Sequence edits to a minibinder against a LysM domain-containing protein

The target was a bacterial LysM peptidoglycan-binding domain-containing protein.

Target sequence: MKPEKLKIFPEEGEEIEVLFNPNKIRIDKSFQWRSTPKPQSDVSQPQPTHGDATTLAIDELFFDTYEDRSSVREKTDLLFQLTVVNGELHRPPIVTLQWGSWTFDDFQWVLQRLSQTFTLFLDDGTPVRATLACTFQQWISNQEEAQRQNRQSSDVPKTHIVKRGETLSSIAGKEFKDPTLWRSIAQANDIDNPRHLAPGRILAIPTLKSRRSIPK

Starting binder sequence: SEEEIERLEEEEDEAYEKAQRLWNKVPKALAEAGDESKLSEEDQALLNELMSYMYKARRLEREIEELRQ

Backbone model:
Amino acid sequence: MKPEKLKIFPEEGEEIEVLFNPNKIRIDKSFQWRSTPKPQSDVSQPQPTHGDATTLAIDELFFDTYEDRSSVREKTDLLFQLTVVNGELHRPPIVTLQWGSWTFDDFQWVLQRLSQTFTLFLDDGTPVRATLACTFQQWISNQEEAQRQNRQSSDVPKTHIVKRGETLSSIAGKEFKDPTLWRSIAQANDIDNPRHLAPGRILAIPTLKSRRSIPK
Amino acid sequence: SEEEIERLEEEEDEAYEKAQRLWNKVPKALAEAGDESKLSEEDQALLNELMSYMYKARRLEREIEELRQ
Repeated sequence: MKPEKLKIFPEEGEEIEVLFNPNKIRIDKSFQWRSTPKPQSDVSQPQPTHGDATTLAIDELFFDTYEDRSSVREKTDLLFQLTVVNGELHRPPIVTLQWGSWTFDDFQWVLQRLSQTFTLFLDDGTPVRATLACTFQQWISNQEEAQRQNRQSSDVPKTHIVKRGETLSSIAGKEFKDPTLWRSIAQANDIDNPRHLAPGRILAIPTLKSRRSIPK
Repeated sequence: SEEEIERLEEEEDEAYEKAQRLWNKVPKALAEAGDESKLSEEDQALLNELMSYMYKARRLEREIEELRQ
């Protein structure tokens, strides 16, 4: 059976699949306790957060384009764009993460910190190998907090969170009213073994407006 | 043919698994060093071996894709 790969699903754009799975993933929770007095003239000022500011760190995302003789930045810029304010969203994009059955508690994340180290260059200076370190911070809204307790009620965007007992066929029947279209979902999400669909995985639901070759 | 594709898929999976096992041995020092020349000779050799399997897997993936078209 082909090993599952860590995948990053931006709310806009294509999934980002790692080349090699990381050796470790560090998840930290921190608390910020308020020690400063409340400003006298601003009773509506937001309190500093006392909640969990969960972070997820991956120190070893590897990219290489040497054989292609192309810039590795074509791949690493996909991650870099996650740190940039999106003009339509007025914030950086939200992402979800999945590694096989592990959905990282169905959290949504923003890329808080990105470090890029380019380690191999062609003779003309084109970088062709890089190691990236990422720190993701959990993104929570008030509506998101309430919805975390009731995952059965979600909007119908271009994504779908796999529920326990679901199959690609049942999801295709729900999304397209045709269970036989599960292959389009599998291909859009780079799923090699459809029988092993992990609960909590976030699937991109493709648009079926035209016939096209599915990459891979 | 279907048999040819299946054989290539098995070879691709084997090459990827070998590359992943070698990656699990390459220390985090590559990411922190920022320069492959700062790796030990042993770690450099592991990196070179891992890249050879990774490149093999990528070439097999392209070949399989061409046969499916």

All structures and outcomes were computed rather than measured, with each edit's effect inferred from how a model rated the predicted interface.

1. The first candidate carried E61W, in the binder's second helix, where E61 had no consistent contact with the target. The binder with E61W was predicted to match the parent sequence, meaning the best design so far, and the edit was dropped. W61 found no lasting partner either, suggesting that a large aromatic ring added little at a position outside the interface.

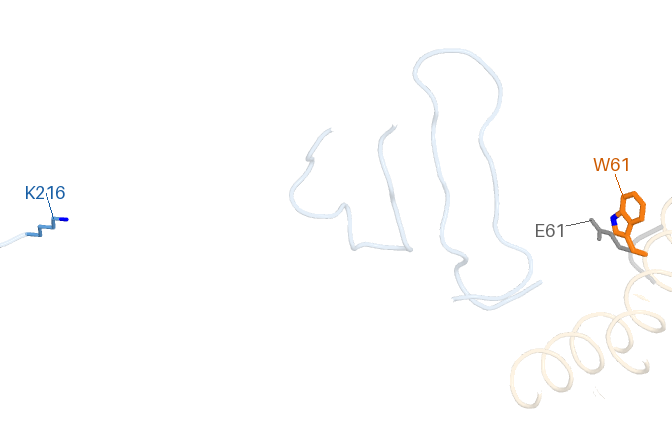
Binder edit E61W with target K216, showing the old side chain in gray, the new one in orange and the target in blue. Only one of the repeated predictions is pictured each time, with dashes for its possible hydrogen bonds; the text counts only contacts that most of the models share.

2. R21K exchanged one positive side chain for another in the first helix, where binder R21 did not engage the target. For R21K, predicted binding was steady, and the parent sequence stayed. K21 was also unengaged. Elsewhere, binder D13 gained a hydrogen bond to the backbone of target K2, with no evident benefit.

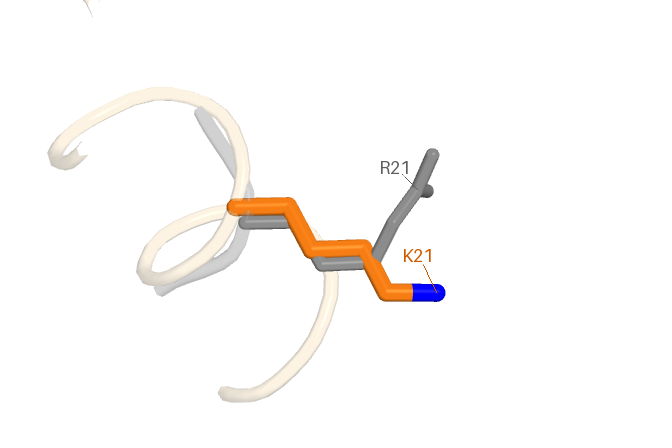
Binder edit R21K, with no target residue near enough to be drawn.

3. E65R reversed the charge of a second-helix residue that had no regular target partner. The resulting candidate was modelled to bind about as tightly as the parent sequence and was set aside. R65 remained free of the target, which probably explained why its charge mattered so little.

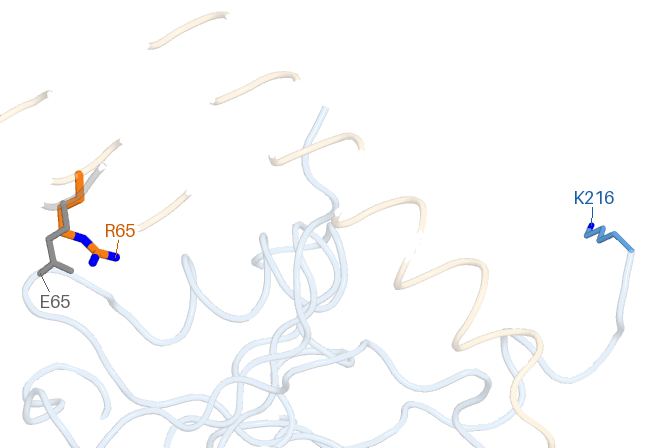
Binder edit E65R with target K216.

4. E36D shortened a residue in the binder's loop that lay against target T119 and R129 and formed a salt bridge with the latter. Set against the parent sequence, the variant was an equivalent binder in the prediction and was not kept. D36 preserved the salt bridge but lost the packing, while binder M51 and M54 slipped from target R129 and D64, respectively. The charge pairing may have mattered more than side-chain length.

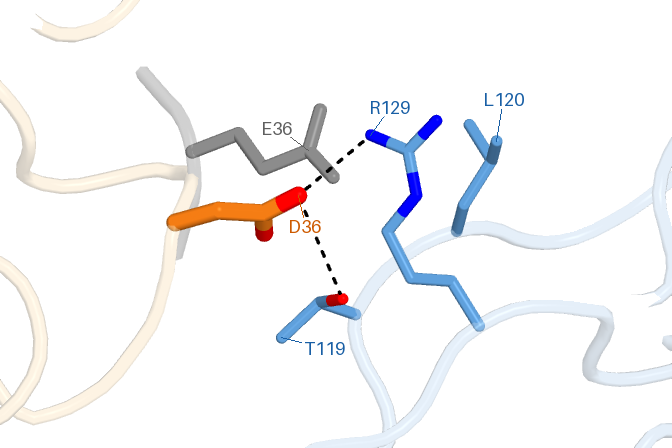
Binder edit E36D with target T119, L120 and R129.

5. N24L+R59A+E65D altered both helices. Binder N24, in the first, grazed target N23; in the second, R59 formed a salt bridge with target E67, and E65 had no partner. Predicted affinity showed no real departure from the parent sequence, which was retained. L24 rested against target N23, A59 and D65 made no lasting contact, and binder R62 lost its salt bridge to target D68. Either those bridges were dispensable or the new packing offset their loss.

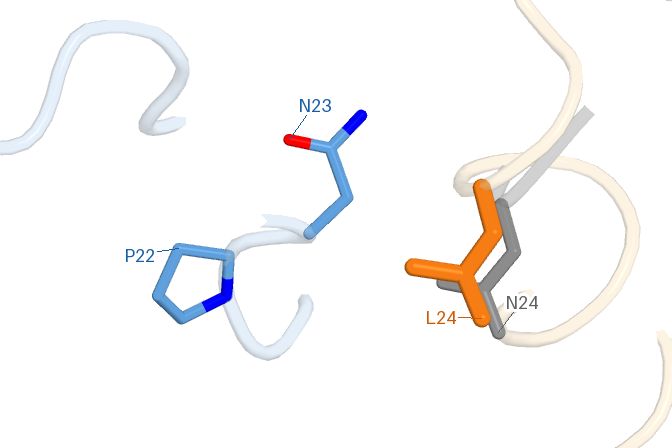
Binder edit N24L with target P22 and N23.

6. Y55W enlarged a second-helix aromatic residue that lay against target D64, Y66 and E67 and hydrogen-bonded to target D64 and R129. The prediction marked it as probably a neutral change, and tyrosine stayed. W55 kept the same packing partners and the bond to D64, but not the bond to R129. An aromatic side chain able to donate a hydrogen bond appeared sufficient here.

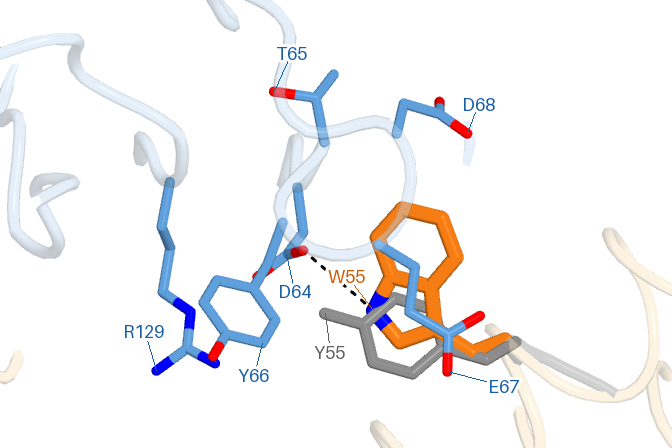
Binder edit Y55W with target D64, T65, Y66, E67, D68 and R129.

7. M54K put a charge in the second helix where methionine touched target L19, F20 and D64. The binder with M54K matched the parent sequence in computed binding and was not carried forward. K54 still lay along L19 and F20, and it formed a salt bridge with D64 and a hydrogen bond to that residue's backbone. The cost of removing water from the charged groups may have cancelled these gains.

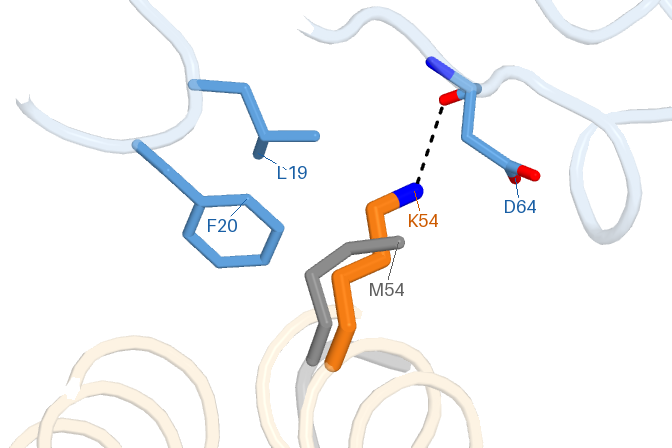
Binder edit M54K with target L19, F20 and D64.

8. A31V enlarged a first-helix alanine that only brushed target D59, E60 and T131. For A31V, predicted binding was higher, and this candidate became the parent sequence. V31 settled against target T131. Its extra methyl groups probably filled space that alanine had left open, turning a marginal contact into a useful one.

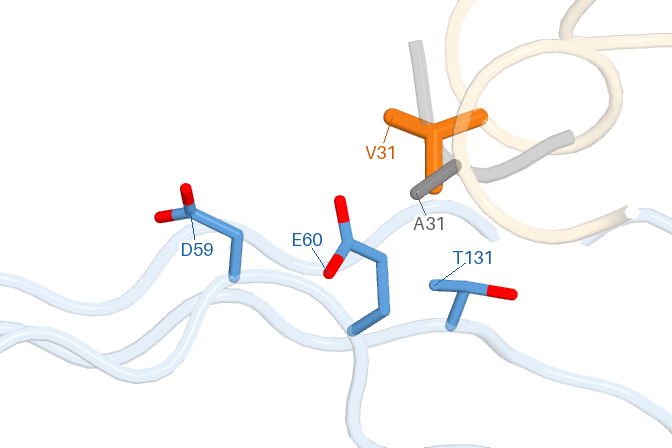
Binder edit A31V with target D59, E60 and T131.

9. M51L replaced a second-helix methionine that sat against target F62, D64 and R129. The resulting binder was expected to be as tight as the parent sequence, so the edit was left out. L51 reached the same residues, and binder V31 picked up contact with target E60. The site seemed to accept either nonpolar side chain, flexible or branched.

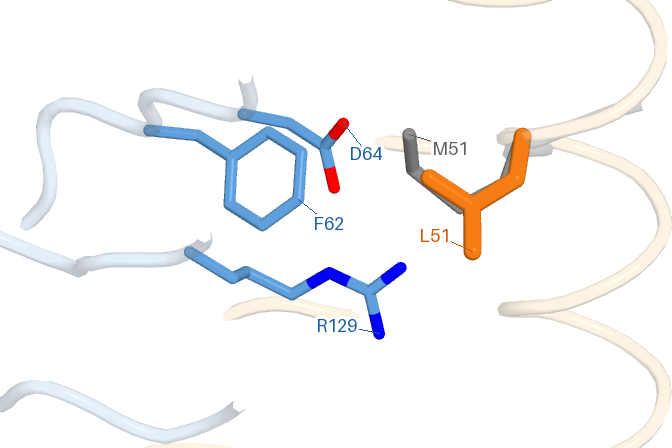
Binder edit M51L with target F62, D64 and R129.

10. The next candidate combined W23M+P27N+L47Q. In the first helix, W23 covered target F20, E60 and F62, and P27 touched target E60; in the second, L47 skimmed target F62 and R129. Set against the parent sequence, this variant was a far weaker predicted binder and was discarded. The model could not place it reliably, so no new contacts could be read. Losing the broad tryptophan ring beside the target's phenylalanines was a plausible cause, but the edits were not tested separately.

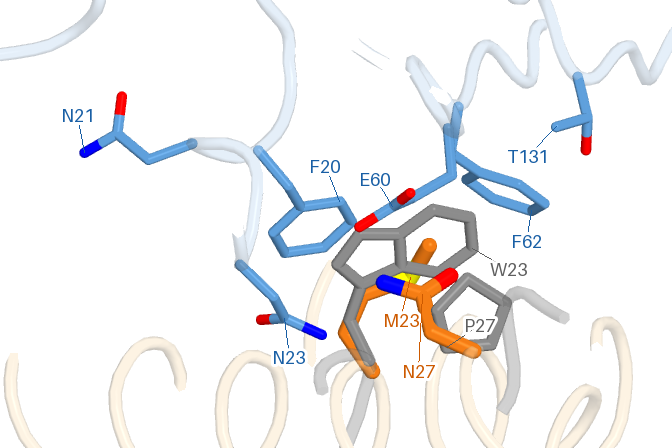
Binder edits W23M+P27N with target F20, N21, N23, E60, F62 and T131.

11. R58E reversed a charge in the second helix, where arginine engaged target D64 through packing, a salt bridge and a hydrogen bond to its backbone. Predicted affinity declined from that of the parent sequence, and the edit was rejected. E58 lost those interactions and sat near the negative target D68. Binder Y16 also lost its packing with target F20, and binder N24 its hold on target N23. Repulsion from this acidic stretch likely unsettled the interface.

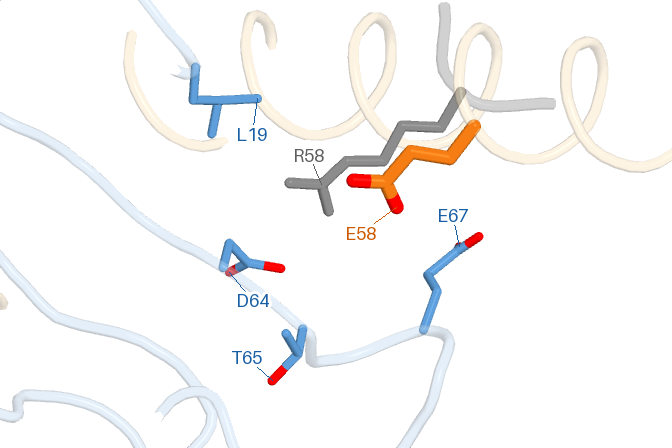
Binder edit R58E with target L19, D64, T65 and E67.

12. A19H+E36N+M54L spanned the first helix, loop and second helix. Binder A19 touched target F20, E36 lay against target R129 in a salt bridge, and M54 contacted target L19 and F20. The prediction marked this as probably a far worse binder, and the parent sequence stood. No trustworthy bound arrangement emerged. Histidine may have crowded F20, asparagine lacked the charge to pair with R129, and leucine may have fitted less well than unbranched methionine or lysine, but their effects could not be separated.

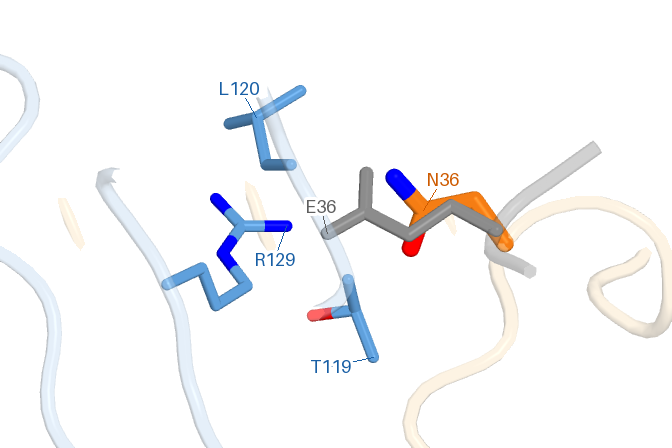
Binder edit E36N with target T119, L120 and R129.

13. L47Y+M51L+R58F changed the second helix. Binder L47 lightly touched target F62 and R129, M51 contacted both of those and target D64, and R58 was paired with D64. The binder with these edits was predicted to outbind the parent sequence and replaced it. Y47 hydrogen-bonded to target R129, L51 leaned on the same arginine, and F58 met the nonpolar target L19. The first helix's contacts shifted too: binder K28 reached target N23 and E60, and binder E32 reached target T131, while binder Y16 released target P3, K5 and L19. Since M51L alone had been neutral, the gain probably involved one or both aromatic edits. The salt bridge from binder position 58 was evidently replaceable.

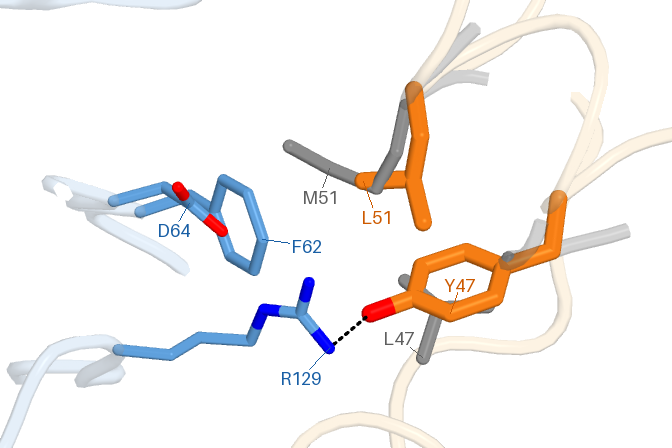
Binder edits L47Y+M51L with target F62, D64 and R129.

14. In E10R+E41P+Y47F, neither first-helix E10 nor second-helix E41 had a regular target partner, whereas Y47 hydrogen-bonded to target R129. For this combination, computed binding was steady, and none of the edits was kept. R10 and P41 stayed off the target, F47 lay against target F62 and R129, and binder Y55 lost its hydrogen bond to R129. Ring packing at position 47 seemed able to stand in for the hydroxyl's bond.

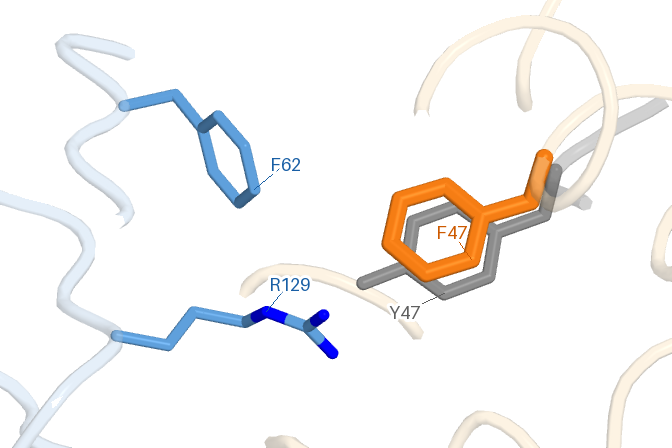
Binder edit Y47F with target F62 and R129.

15. K28S shortened a first-helix lysine that hydrogen-bonded to target N23 and rested on target E60. The resulting candidate was modelled to bind as tightly as the parent sequence, which remained in place. S28 scarcely reached E60. Binder N24 lost a hydrogen bond to target N23, and binder E32 and M54 lost packing with target T131 and L19, respectively. The contacts did not explain why these losses cost so little.

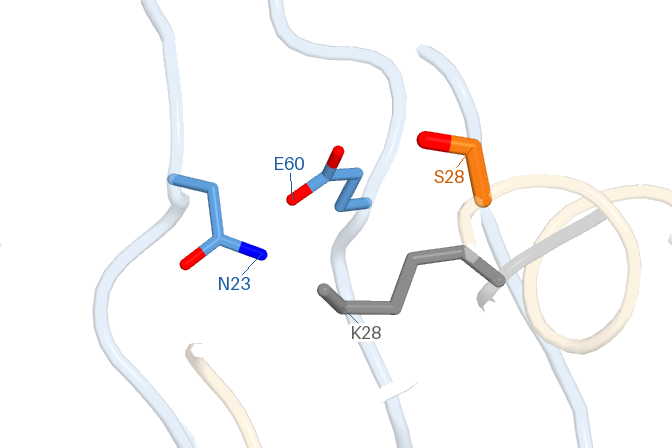
Binder edit K28S with target N23 and E60.

16. P27A replaced a first-helix proline that, in the current parent sequence, had no persistent target contact. Set against that sequence, the variant was a stronger predicted binder and was carried forward. A27 fitted against target E60, as did binder V31, and binder L30 reached target F62. Binder N24 now bonded to target N23 through the backbone in place of its earlier hydrogen bond, while binder K28 let go of target N23 and E60. Proline distorts helices and alanine favors them, so the edit may have let this segment seat better.

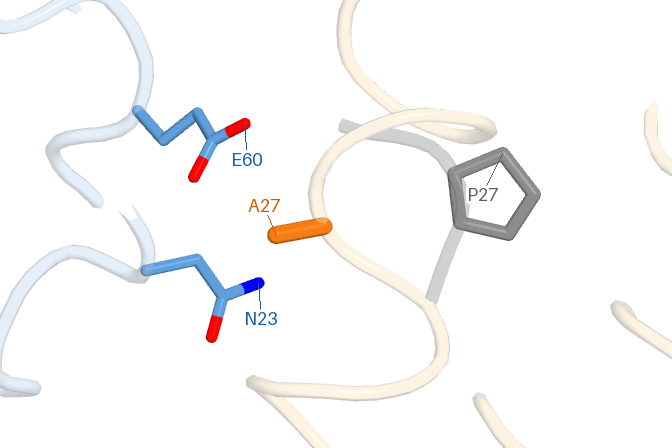
Binder edit P27A with target N23 and E60, the old binder overlaid on the new pose.

17. The next edits were E17D+Q20T+R62K. In the first helix, E17 grazed target M1 and P3, while Q20 lay against target F20 and N21 and hydrogen-bonded to the N21 backbone. Second-helix R62 formed salt bridges with target E67 and D68. Predicted affinity fell far below that of the parent sequence, and the candidate was discarded. D17 lost contact, T20 only brushed target F20, and K62 kept just the bridge to target D68, although binder E12 gained one to target K2. Threonine's shorter reach was a likely contributor, though no edit was isolated.

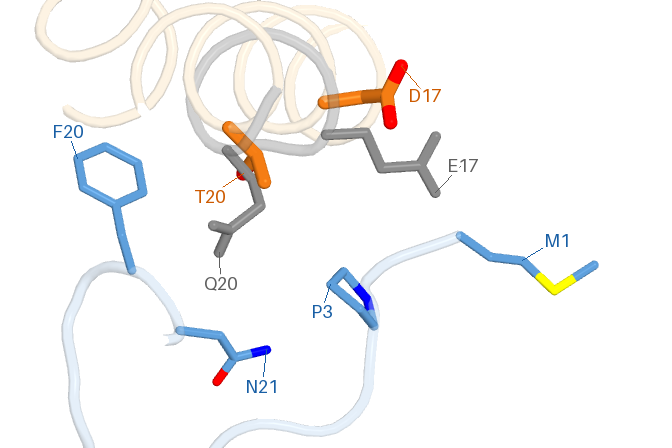
Binder edits E17D+Q20T with target M1, P3, F20 and N21.

18. L30H put a polar ring in the first helix where leucine touched target F62. The prediction marked it as probably a worse binder, so leucine stayed. H30 still touched F62, and the contacts alone did not account for the decline. Histidine may have been more costly to bury against a nonpolar ring.

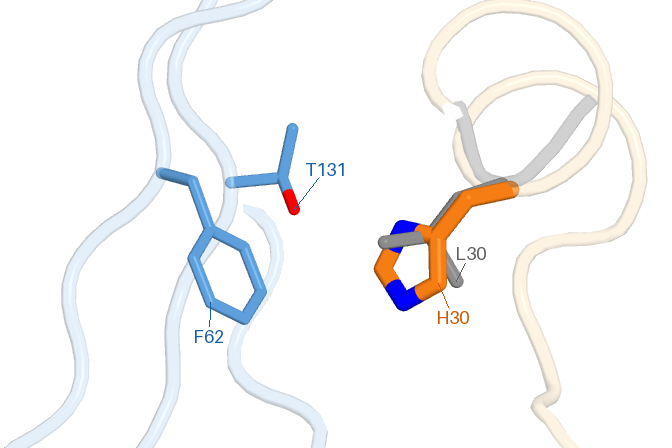
Binder edit L30H with target F62 and T131.

The best design was candidate 16, which carried P27A+A31V+L47Y+M51L+R58F relative to the start. Its predicted binding was far better than the starting binder's, and its interface was modelled with confidence.

Final binder sequence: SEEEIERLEEEEDEAYEKAQRLWNKVAKALVEAGDESKLSEEDQALYNELLSYMYKAFRLEREIEELRQ

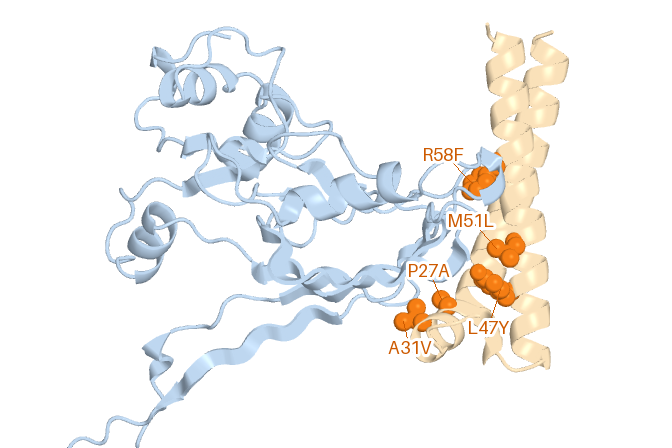
The final complex, with the target in pale blue, the binder in pale orange and side chains that differ from the start as orange spheres.

The predictions favored nonpolar cover over target F20 and F62, supplied by binder A19, W23, L30, Y47, L50, L51 and M54. Near target E60 and T131, they favored alanine over proline at binder position 27 and valine over alanine at 31, the only gains traced to single edits. Aromatic rings at binder positions 47 and 58, facing target R129 and L19, were favored in combination.

Around this core, the best design kept binder Q20 bonded to the backbone of target N21, an acidic residue at binder position 36 paired with target R129, and a hydrogen-bonding aromatic at 55 against target D64. Binder R59 and R62 complemented target E67 and D68, although R59 appeared replaceable.

The predictions disfavored a negative charge at binder position 58 and histidine at 30. They strongly disfavored the combinations that disturbed binder W23, Q20, or A19 and E36, with individual blame unresolved. Edits away from the interface brought no predicted gain.